# Antibody Fv variants against the molybdopterin synthase sulfur carrier subunit

This site on the molybdopterin synthase sulfur carrier subunit mixes exposed hydrophobic side chains on β-strands with a charged helix, polar loops and a Gly-Gly tail. The chemical problem is to cover the nonpolar surface without leaving nearby polar groups buried and unpaired.

Target sequence: MIKVLFFAQTRELVGVDELQLDGEFDTVEAVRCHLVAQEGKWDLALEEGKLLAAVNQSIVPLEHPIQSGDEVAFFPPVTGG

Starting Fv: VH: QVQLQESGPGLVKPSETLSLTCTVSGFNIKDYGWHWVRQAPGKGLEWLGVIYSKTYPLYNTPFTSRLTISVDTSKNQFSLKLSSVTAADTAVYYCARDDYPTLDHWGQGTLVTVSS VL: EIVLTQSPDFQSVTPKEKVTITCRASQSVNDFLHWYQQKPDQSPKLLIKHATTLESGIPSRFSGSGSGTDFTLTINSLEAEDAATYYCQQTYQLRSTFGQGTKLEIK

Predicted starting complex, target first:
Amino acid sequence: MIKVLFFAQTRELVGVDELQLDGEFDTVEAVRCHLVAQEGKWDLALEEGKLLAAVNQSIVPLEHPIQSGDEVAFFPPVTGG
Amino acid sequence: QVQLQESGPGLVKPSETLSLTCTVSGFNIKDYGWHWVRQAPGKGLEWLGVIYSKTYPLYNTPFTSRLTISVDTSKNQFSLKLSSVTAADTAVYYCARDDYPTLDHWGQGTLVTVSS
Amino acid sequence: EIVLTQSPDFQSVTPKEKVTITCRASQSVNDFLHWYQQKPDQSPKLLIKHATTLESGIPSRFSGSGSGTDFTLTINSLEAEDAATYYCQQTYQLRSTFGQGTKLEIK
Repeated sequence: MIKVLFFAQTRELVGVDELQLDGEFDTVEAVRCHLVAQEGKWDLALEEGKLLAAVNQSIVPLEHPIQSGDEVAFFPPVTGG
Repeated sequence: QVQLQESGPGLVKPSETLSLTCTVSGFNIKDYGWHWVRQAPGKGLEWLGVIYSKTYPLYNTPFTSRLTISVDTSKNQFSLKLSSVTAADTAVYYCARDDYPTLDHWGQGTLVTVSS
Repeated sequence: EIVLTQSPDFQSVTPKEKVTITCRASQSVNDFLHWYQQKPDQSPKLLIKHATTLESGIPSRFSGSGSGTDFTLTINSLEAEDAATYYCQQTYQLRSTFGQGTKLEIK
């Protein structure tokens, strides 16, 4: 189980502060792709190249591995506000 | 134009609660992260904490039992409460905006003195 | 906690000289290292973000370099108004930290 958090403009676009995901995800990118596959607001909110991510409160690249119990947070980048 | 302004009592008695408010103009407070940073007289900057949403504050580890940071989106304000203060908490307190990931706007700072 | 150690703590400098200030992190912060200037009785001001990127409105005599654990702020041809205390900050962890500061005074 992975806890996913959304902040600032990212949170405003998706309409929730957090989600719990029950699947197995190897990387932060896998989480992003899973959510983007729902299309619509998710696609816009989590657009690759304009997104910062953190795992357990440290900034990471999207390829960073994750495991059950991790907290994944998404932020807009500095250029996106 | 972005402006941040700290306000609150300049004098607090030992063991009481230090309470400050930062008023934000020029932005919607929901769009950024918001930090408190303090500076004891003649000392360096000390990061206290950040709030990213009503439900997601993060605190500098030594302060987790005493520090509360909160946001009031209707007033476009965020606040700091520091309980059980001592003379070691005497400092200039700054509020600052986080534009992911830098502190690009700062308030002017407000001196809080902890004294009997 | 990531500790940032600046060097030197204090430096008395002559105008027009090149000044170098270092910041060493106790573990890698990638390029999530930023520099601030604080003049006497003023709030800190962002100078350099992401180790090397000059903030809008900052004079080109300021530059930053480094990545990982070792970072440098350079002032080419120091001006009198550059007398200030300089701080590095890491934001690699969301619980951020500052270096202890480097004070520059003009001779």

All structures and effects on binding were computed, and none was measured. Numbering is sequential along each chain. Antibody residues carry VH or VL, and unprefixed residues belong to the target. Each mutant was ranked against the parent sequence, the best design at that point.

## The VH loops and neighbouring VL positions

The first mutant combined VH Y56N with VL F32Y. VH Tyr56 had rested against Leu5, Phe7 and Glu71, hydrogen bonding to the last, while VL Phe32 had touched Ile59. Predicted affinity fell sharply, and no reliable pose emerged. Lost aromatic packing at VH 56 is a plausible cause, but the two substitutions were not separated.

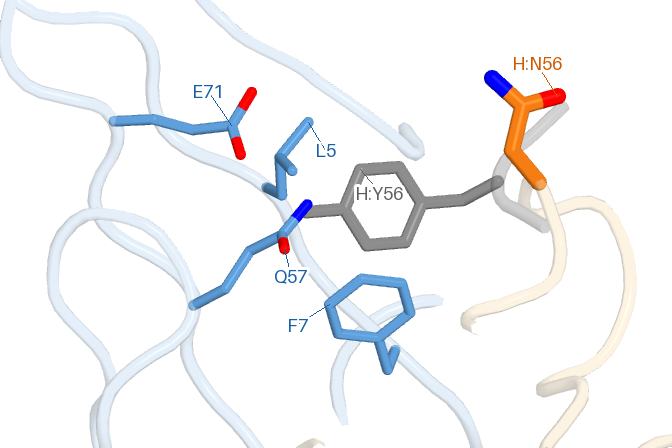
VH Y56N near Leu5, Phe7, Gln57 and Glu71, with the old side chain gray, the new one orange and target residues blue. The close-ups each come from a single predicted structure, whose polar contacts are dashed; the text follows the consensus of the predictions, so the two can differ.

VH S53D replaced a serine that only grazed Phe7 and Arg11. The mutant was predicted to bind more weakly and could not be placed with confidence. Despite the nearby arginine, a carboxylate may be costly to desolvate beside Phe7.

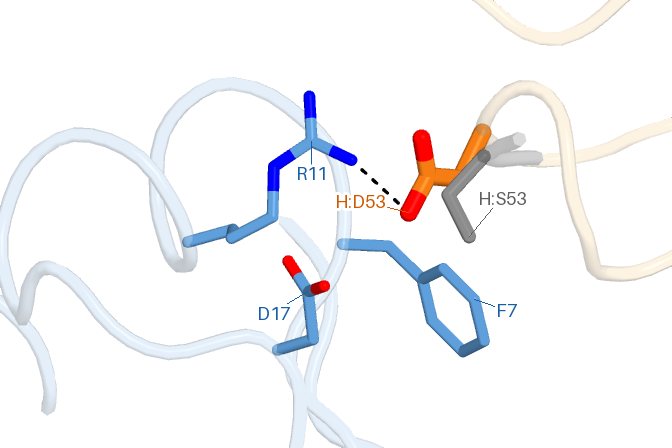
VH S53D with Phe7, Arg11 and Asp17.

In CDR-H1, VH D31G removed a side chain from a position in marginal contact with Ala8. This was predicted to impair binding severely, and the pose became uncertain. So slight a contact does not explain the loss, though glycine may have made the loop too flexible.

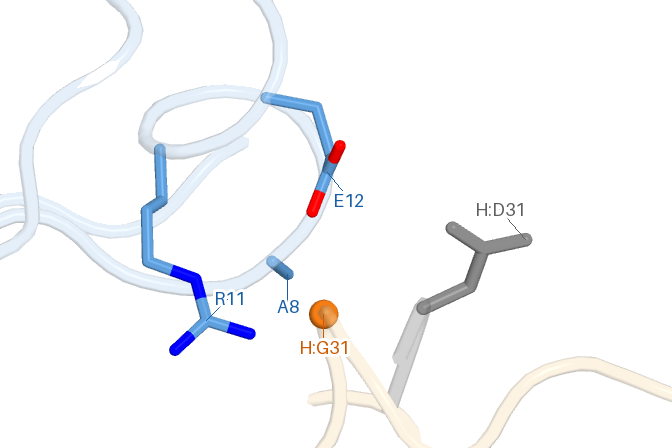
VH D31G beside Ala8, Arg11 and Glu12.

VH L58D was paired with VL T91P. The leucine had leaned on Gln57, and the threonine had brushed Ile59. Predicted affinity dropped steeply, with no dependable pose. A charge at a packing position, a proline distorting CDR-L3, or both could be responsible.

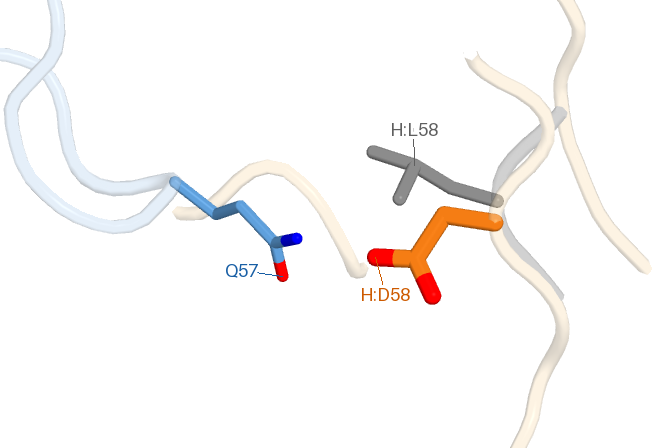
VH L58D near Gln57, overlaid on the pose of the parent sequence.

VH Y100L exchanged the CDR-H3 ring that lay against Ala8, Phe75 and Pro76 for a branched side chain. Weaker binding was predicted, and the new contacts could not be assigned. Leucine is hydrophobic but probably could not span the same surface.

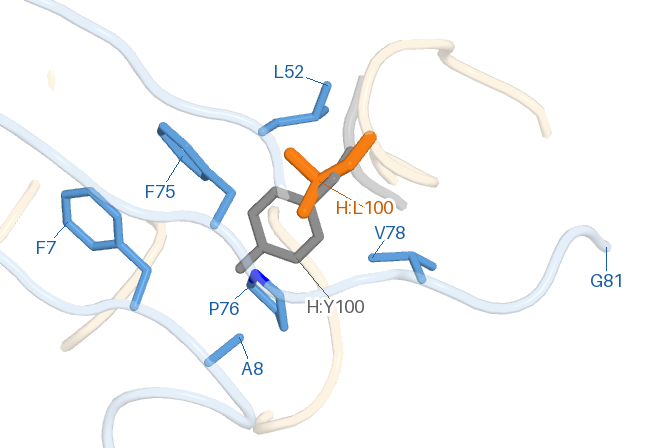
VH Y100L among target residues including Ala8, Leu52, Phe75 and Pro76.

VH T55K lengthened a residue that had just reached Asp17. Predicted affinity fell far, and no trustworthy pose supported a salt bridge. Lysine may simply be too long for this position. None of these substitutions was kept, so the starting Fv remained the parent sequence.

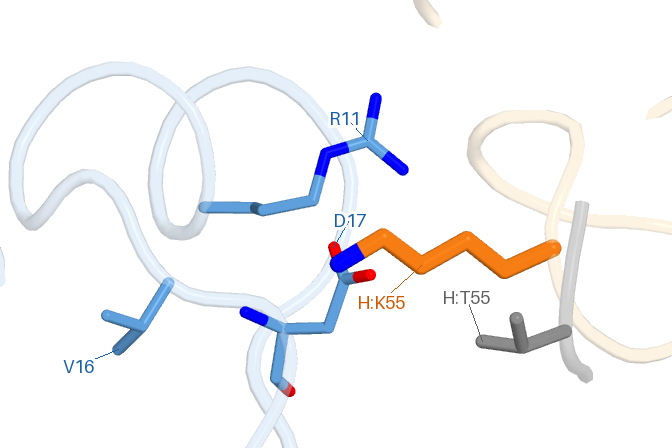
VH T55K superimposed on the earlier pose, with Arg11, Val16 and Asp17.

## The helix and the loop around Ile59

VH K30S and VH K54P together replaced two lysines. VH Lys30 had a backbone hydrogen bond with Arg11, whereas VH Lys54 had no lasting target contact. The mutant was predicted to bind much more tightly and became the parent sequence.

VH Ser30 now sat against Glu12, and VH Pro54 against Arg11. Main-chain hydrogen bonds appeared between VH Asp31 and Gln9 and between VH Tyr52 and Ala8, and VH Thr55 gained a hydrogen bond to Asp17. Removing positive charge near Arg11 and stiffening CDR-H2 may have helped both loops settle, although neither substitution can be credited alone.

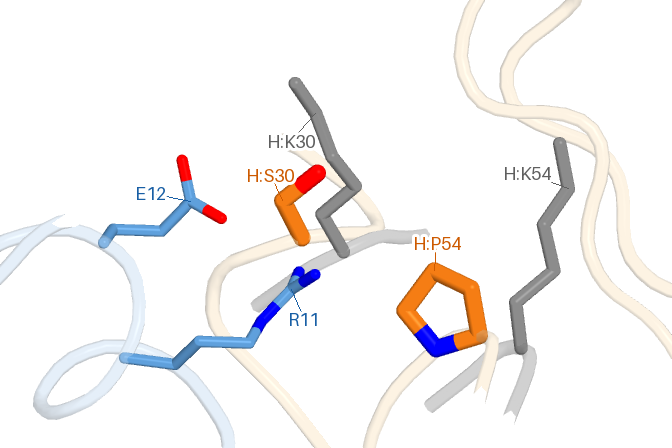
VH K30S and VH K54P with Arg11 and Glu12.

The next mutant carried VH D31L and VL T91A. The aspartate had paired its backbone with that of Gln9, and the threonine had lightly touched Ile59. Predicted affinity was essentially unchanged, and neither substitution was kept. VH Leu31 packed against Gln9 and VL Ala91 still skimmed Ile59, but the main-chain bonds to Gln9 and Ala8 were gone. The new packing may have offset that loss.

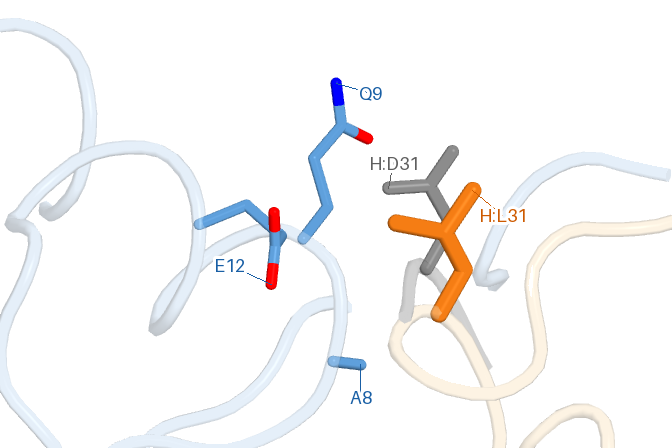
VH D31L alongside Ala8, Gln9 and Glu12.

VL Y92Q replaced a tyrosine that lay on Ser58 and shared a main-chain hydrogen bond with Ile59. Predicted affinity rose, and the substitution was carried forward. VL Gln92 kept that bond and added hydrogen bonds to Ser58 and the Ile59 backbone. A flexible amide seems to match this polar loop edge better than a ring does.

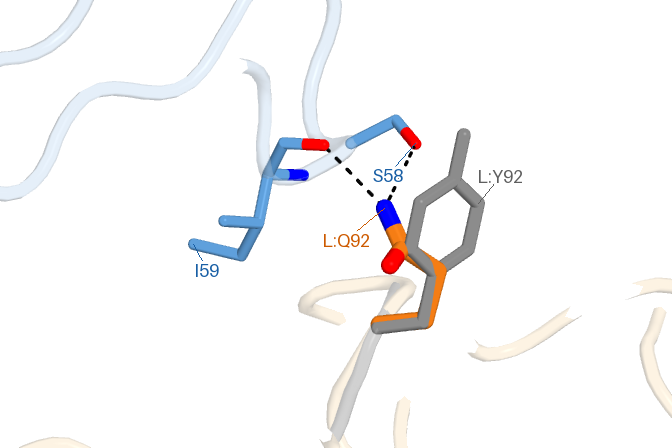
VL Y92Q with Ser58 and Ile59.

VL L94D altered a leucine that nestled against Gln57, Ile59 and Phe75 while bonding backbone to backbone with Gln57. Much weaker binding was predicted, and the mutant was set aside. Its pose was unresolved, but a charge in this largely nonpolar hollow would probably sacrifice packing and be costly to bury.

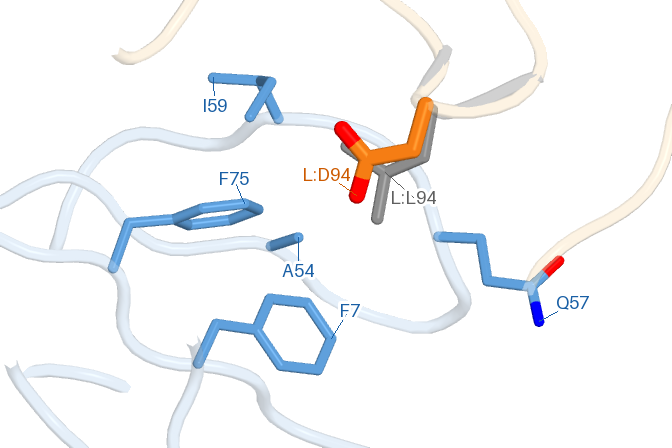
VL L94D laid onto the earlier pose, amid Phe7, Ala54, Gln57, Ile59 and Phe75.

## The strand face and its rim

VH Y52F removed the hydroxyl from a residue that contacted Phe7 and Phe75 and had a main-chain bond with Ala8. Predicted affinity held level, and the tyrosine stayed. Phenylalanine reproduced these contacts, suggesting that the ring and backbone did the work.

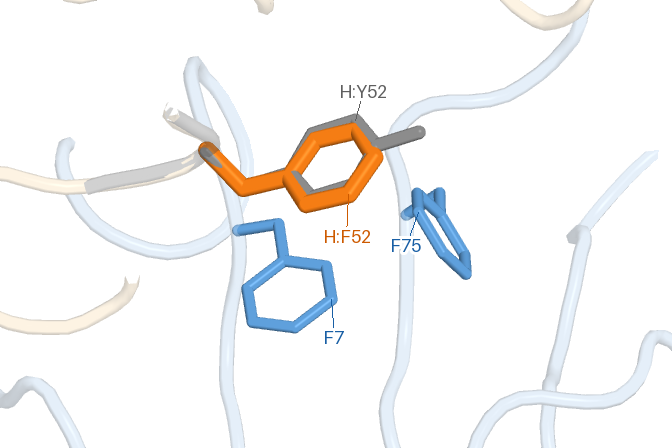
VH Y52F beside Phe7 and Phe75.

VH D31H placed an imidazole at the position whose backbone bonded to Gln9. The mutant was predicted to bind about as well as the parent sequence and was not adopted. VH His31 lay against Gln9 and Glu12, while VH Ser30 took up a main-chain bond with Gln9. Tolerance of leucine and histidine suggests that glycine's problem was flexibility more than lost charge, although glycine was tested in an earlier background.

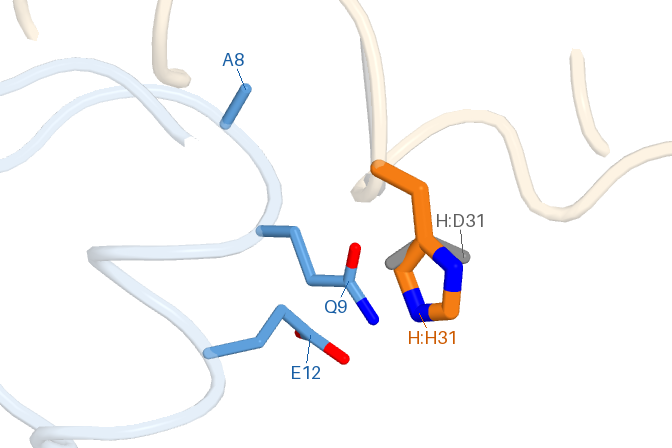
VH D31H near Ala8, Gln9 and Glu12.

VH P101L changed a CDR-H3 proline with no persistent target contact. It was predicted to improve binding and entered the parent sequence. VH Leu101 reached Leu52 and Ile59, and neighbouring VH Tyr100 gained packing against Lys50 and a hydrogen bond to its backbone. Leucine probably covered unused hydrophobic surface, and removing proline may also have let the loop adjust.

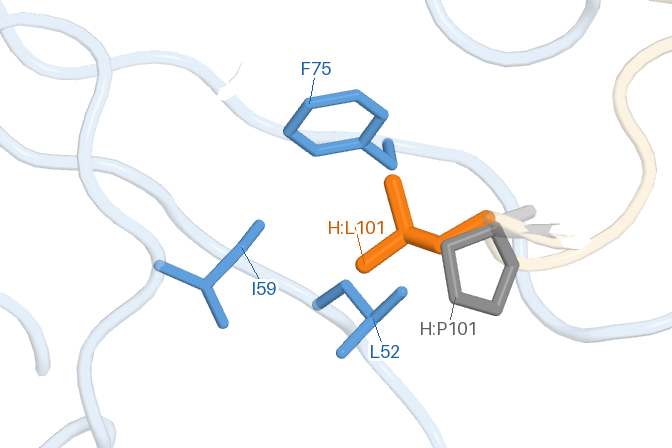
VH P101L with Leu52, Ile59 and Phe75.

VH Y32F trimmed a tyrosine that both touched and hydrogen bonded to Thr79 in the tail. There was little change in predicted affinity, so the parent sequence stood. The ring still met Thr79 without the hydrogen bond. Elsewhere, VH Leu101 gained contact with Phe75, and VH Thr55 stopped packing against Asp17. The hydroxyl apparently contributed little on balance.

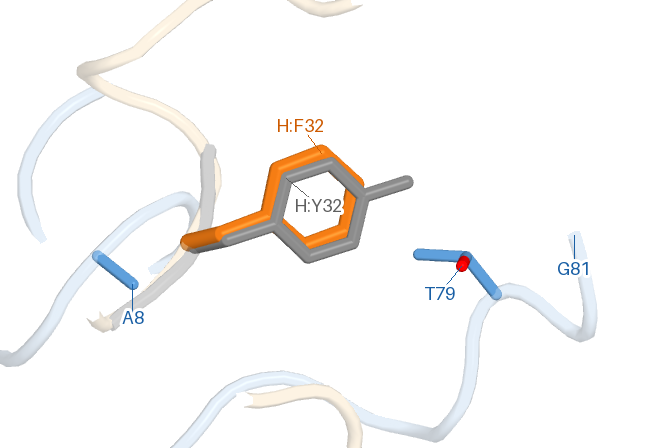
VH Y32F near Ala8, Thr79 and Gly81.

VH Y56K replaced the tyrosine that covered Leu5, Phe7 and Glu71 and by now hydrogen bonded to both Gln57 and Glu71. Predicted affinity fell, and the substitution was dropped. Of those contacts, lysine kept only Leu5, and its charge lay close to Lys3. VH Ser53 gained contact with Phe7, but VH Thr55 lost its hold on Asp17. Reduced packing, lost hydrogen bonds and repulsion probably all contributed. A need for the ring would also fit the mutant containing VH Y56N.

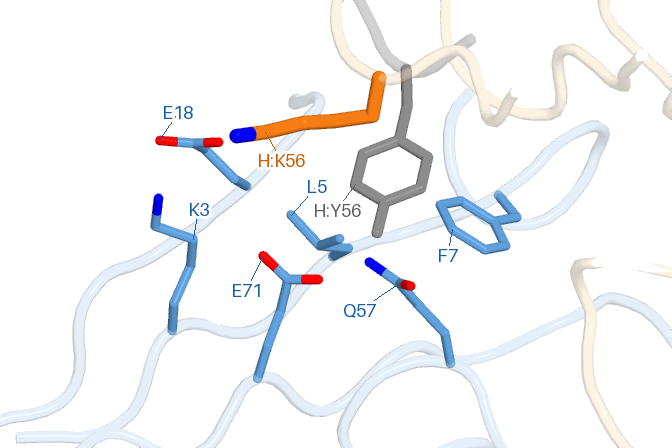
VH Y56K among target residues including Lys3, Leu5, Phe7, Gln57 and Glu71.

VL R95L replaced an arginine that hydrogen bonded to Gln57. Predicted binding was about the same, and the arginine was retained. Leucine made only glancing contact with Gln57, so that hydrogen bond was probably worth little.

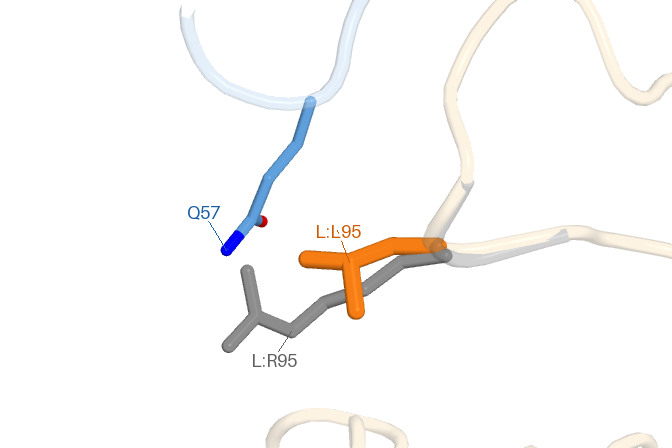
VL R95L beside Gln57.

## The whole interface

The best design carried VH K30S, VH K54P, VH P101L and VL Y92Q. It was predicted to bind far more tightly than the starting Fv, through a confidently modelled interface.

Final Fv: VH: QVQLQESGPGLVKPSETLSLTCTVSGFNISDYGWHWVRQAPGKGLEWLGVIYSPTYPLYNTPFTSRLTISVDTSKNQFSLKLSSVTAADTAVYYCARDDYLTLDHWGQGTLVTVSS VL: EIVLTQSPDFQSVTPKEKVTITCRASQSVNDFLHWYQQKPDQSPKLLIKHATTLESGIPSRFSGSGSGTDFTLTINSLEAEDAATYYCQQTQQLRSTFGQGTKLEIK

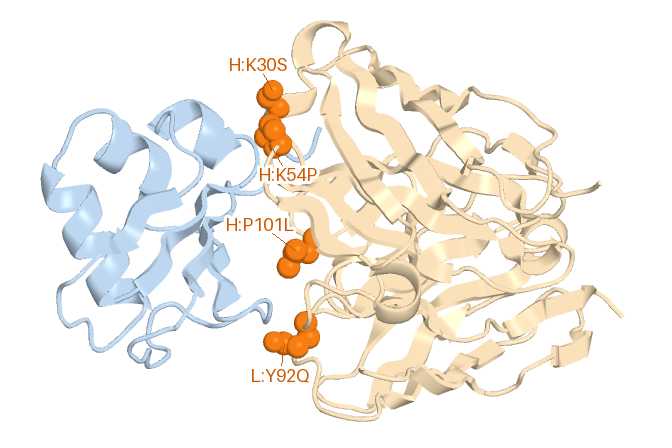
The final complex, with the target pale blue, the Fv pale orange and side chains that differ from the start as orange spheres.

The predictions favor a hydrophobic centre over the target's strands and Ile59. It comprises an aromatic ring at VH 52, tyrosines at VH 56 and VH 100, and leucines at VH 101 and VL 94. At the rim, they favor serine at VH 30 together with proline at VH 54, small neutral residues at VH 53 and VH 55, and glutamine at VL 92 to bond with the Ile59 backbone. VH Arg97 and VH Asp99 hydrogen bonded to the tail in the final model but were never varied. The hydroxyls of VH Tyr32 and VH Tyr52 and the charge of VL Arg95 each appeared dispensable, and VH 31 accepted leucine or histidine.

The predictions argue against glycine at VH 31, aspartate at VH 53 or VL 94, lysine at VH 55 or VH 56, and leucine at VH 100. VH Y56N with VL F32Y, and VH L58D with VL T91P, were also disfavored but were tested only as pairs. An opposite charge nearby on the target was not enough to make a new charged residue favorable.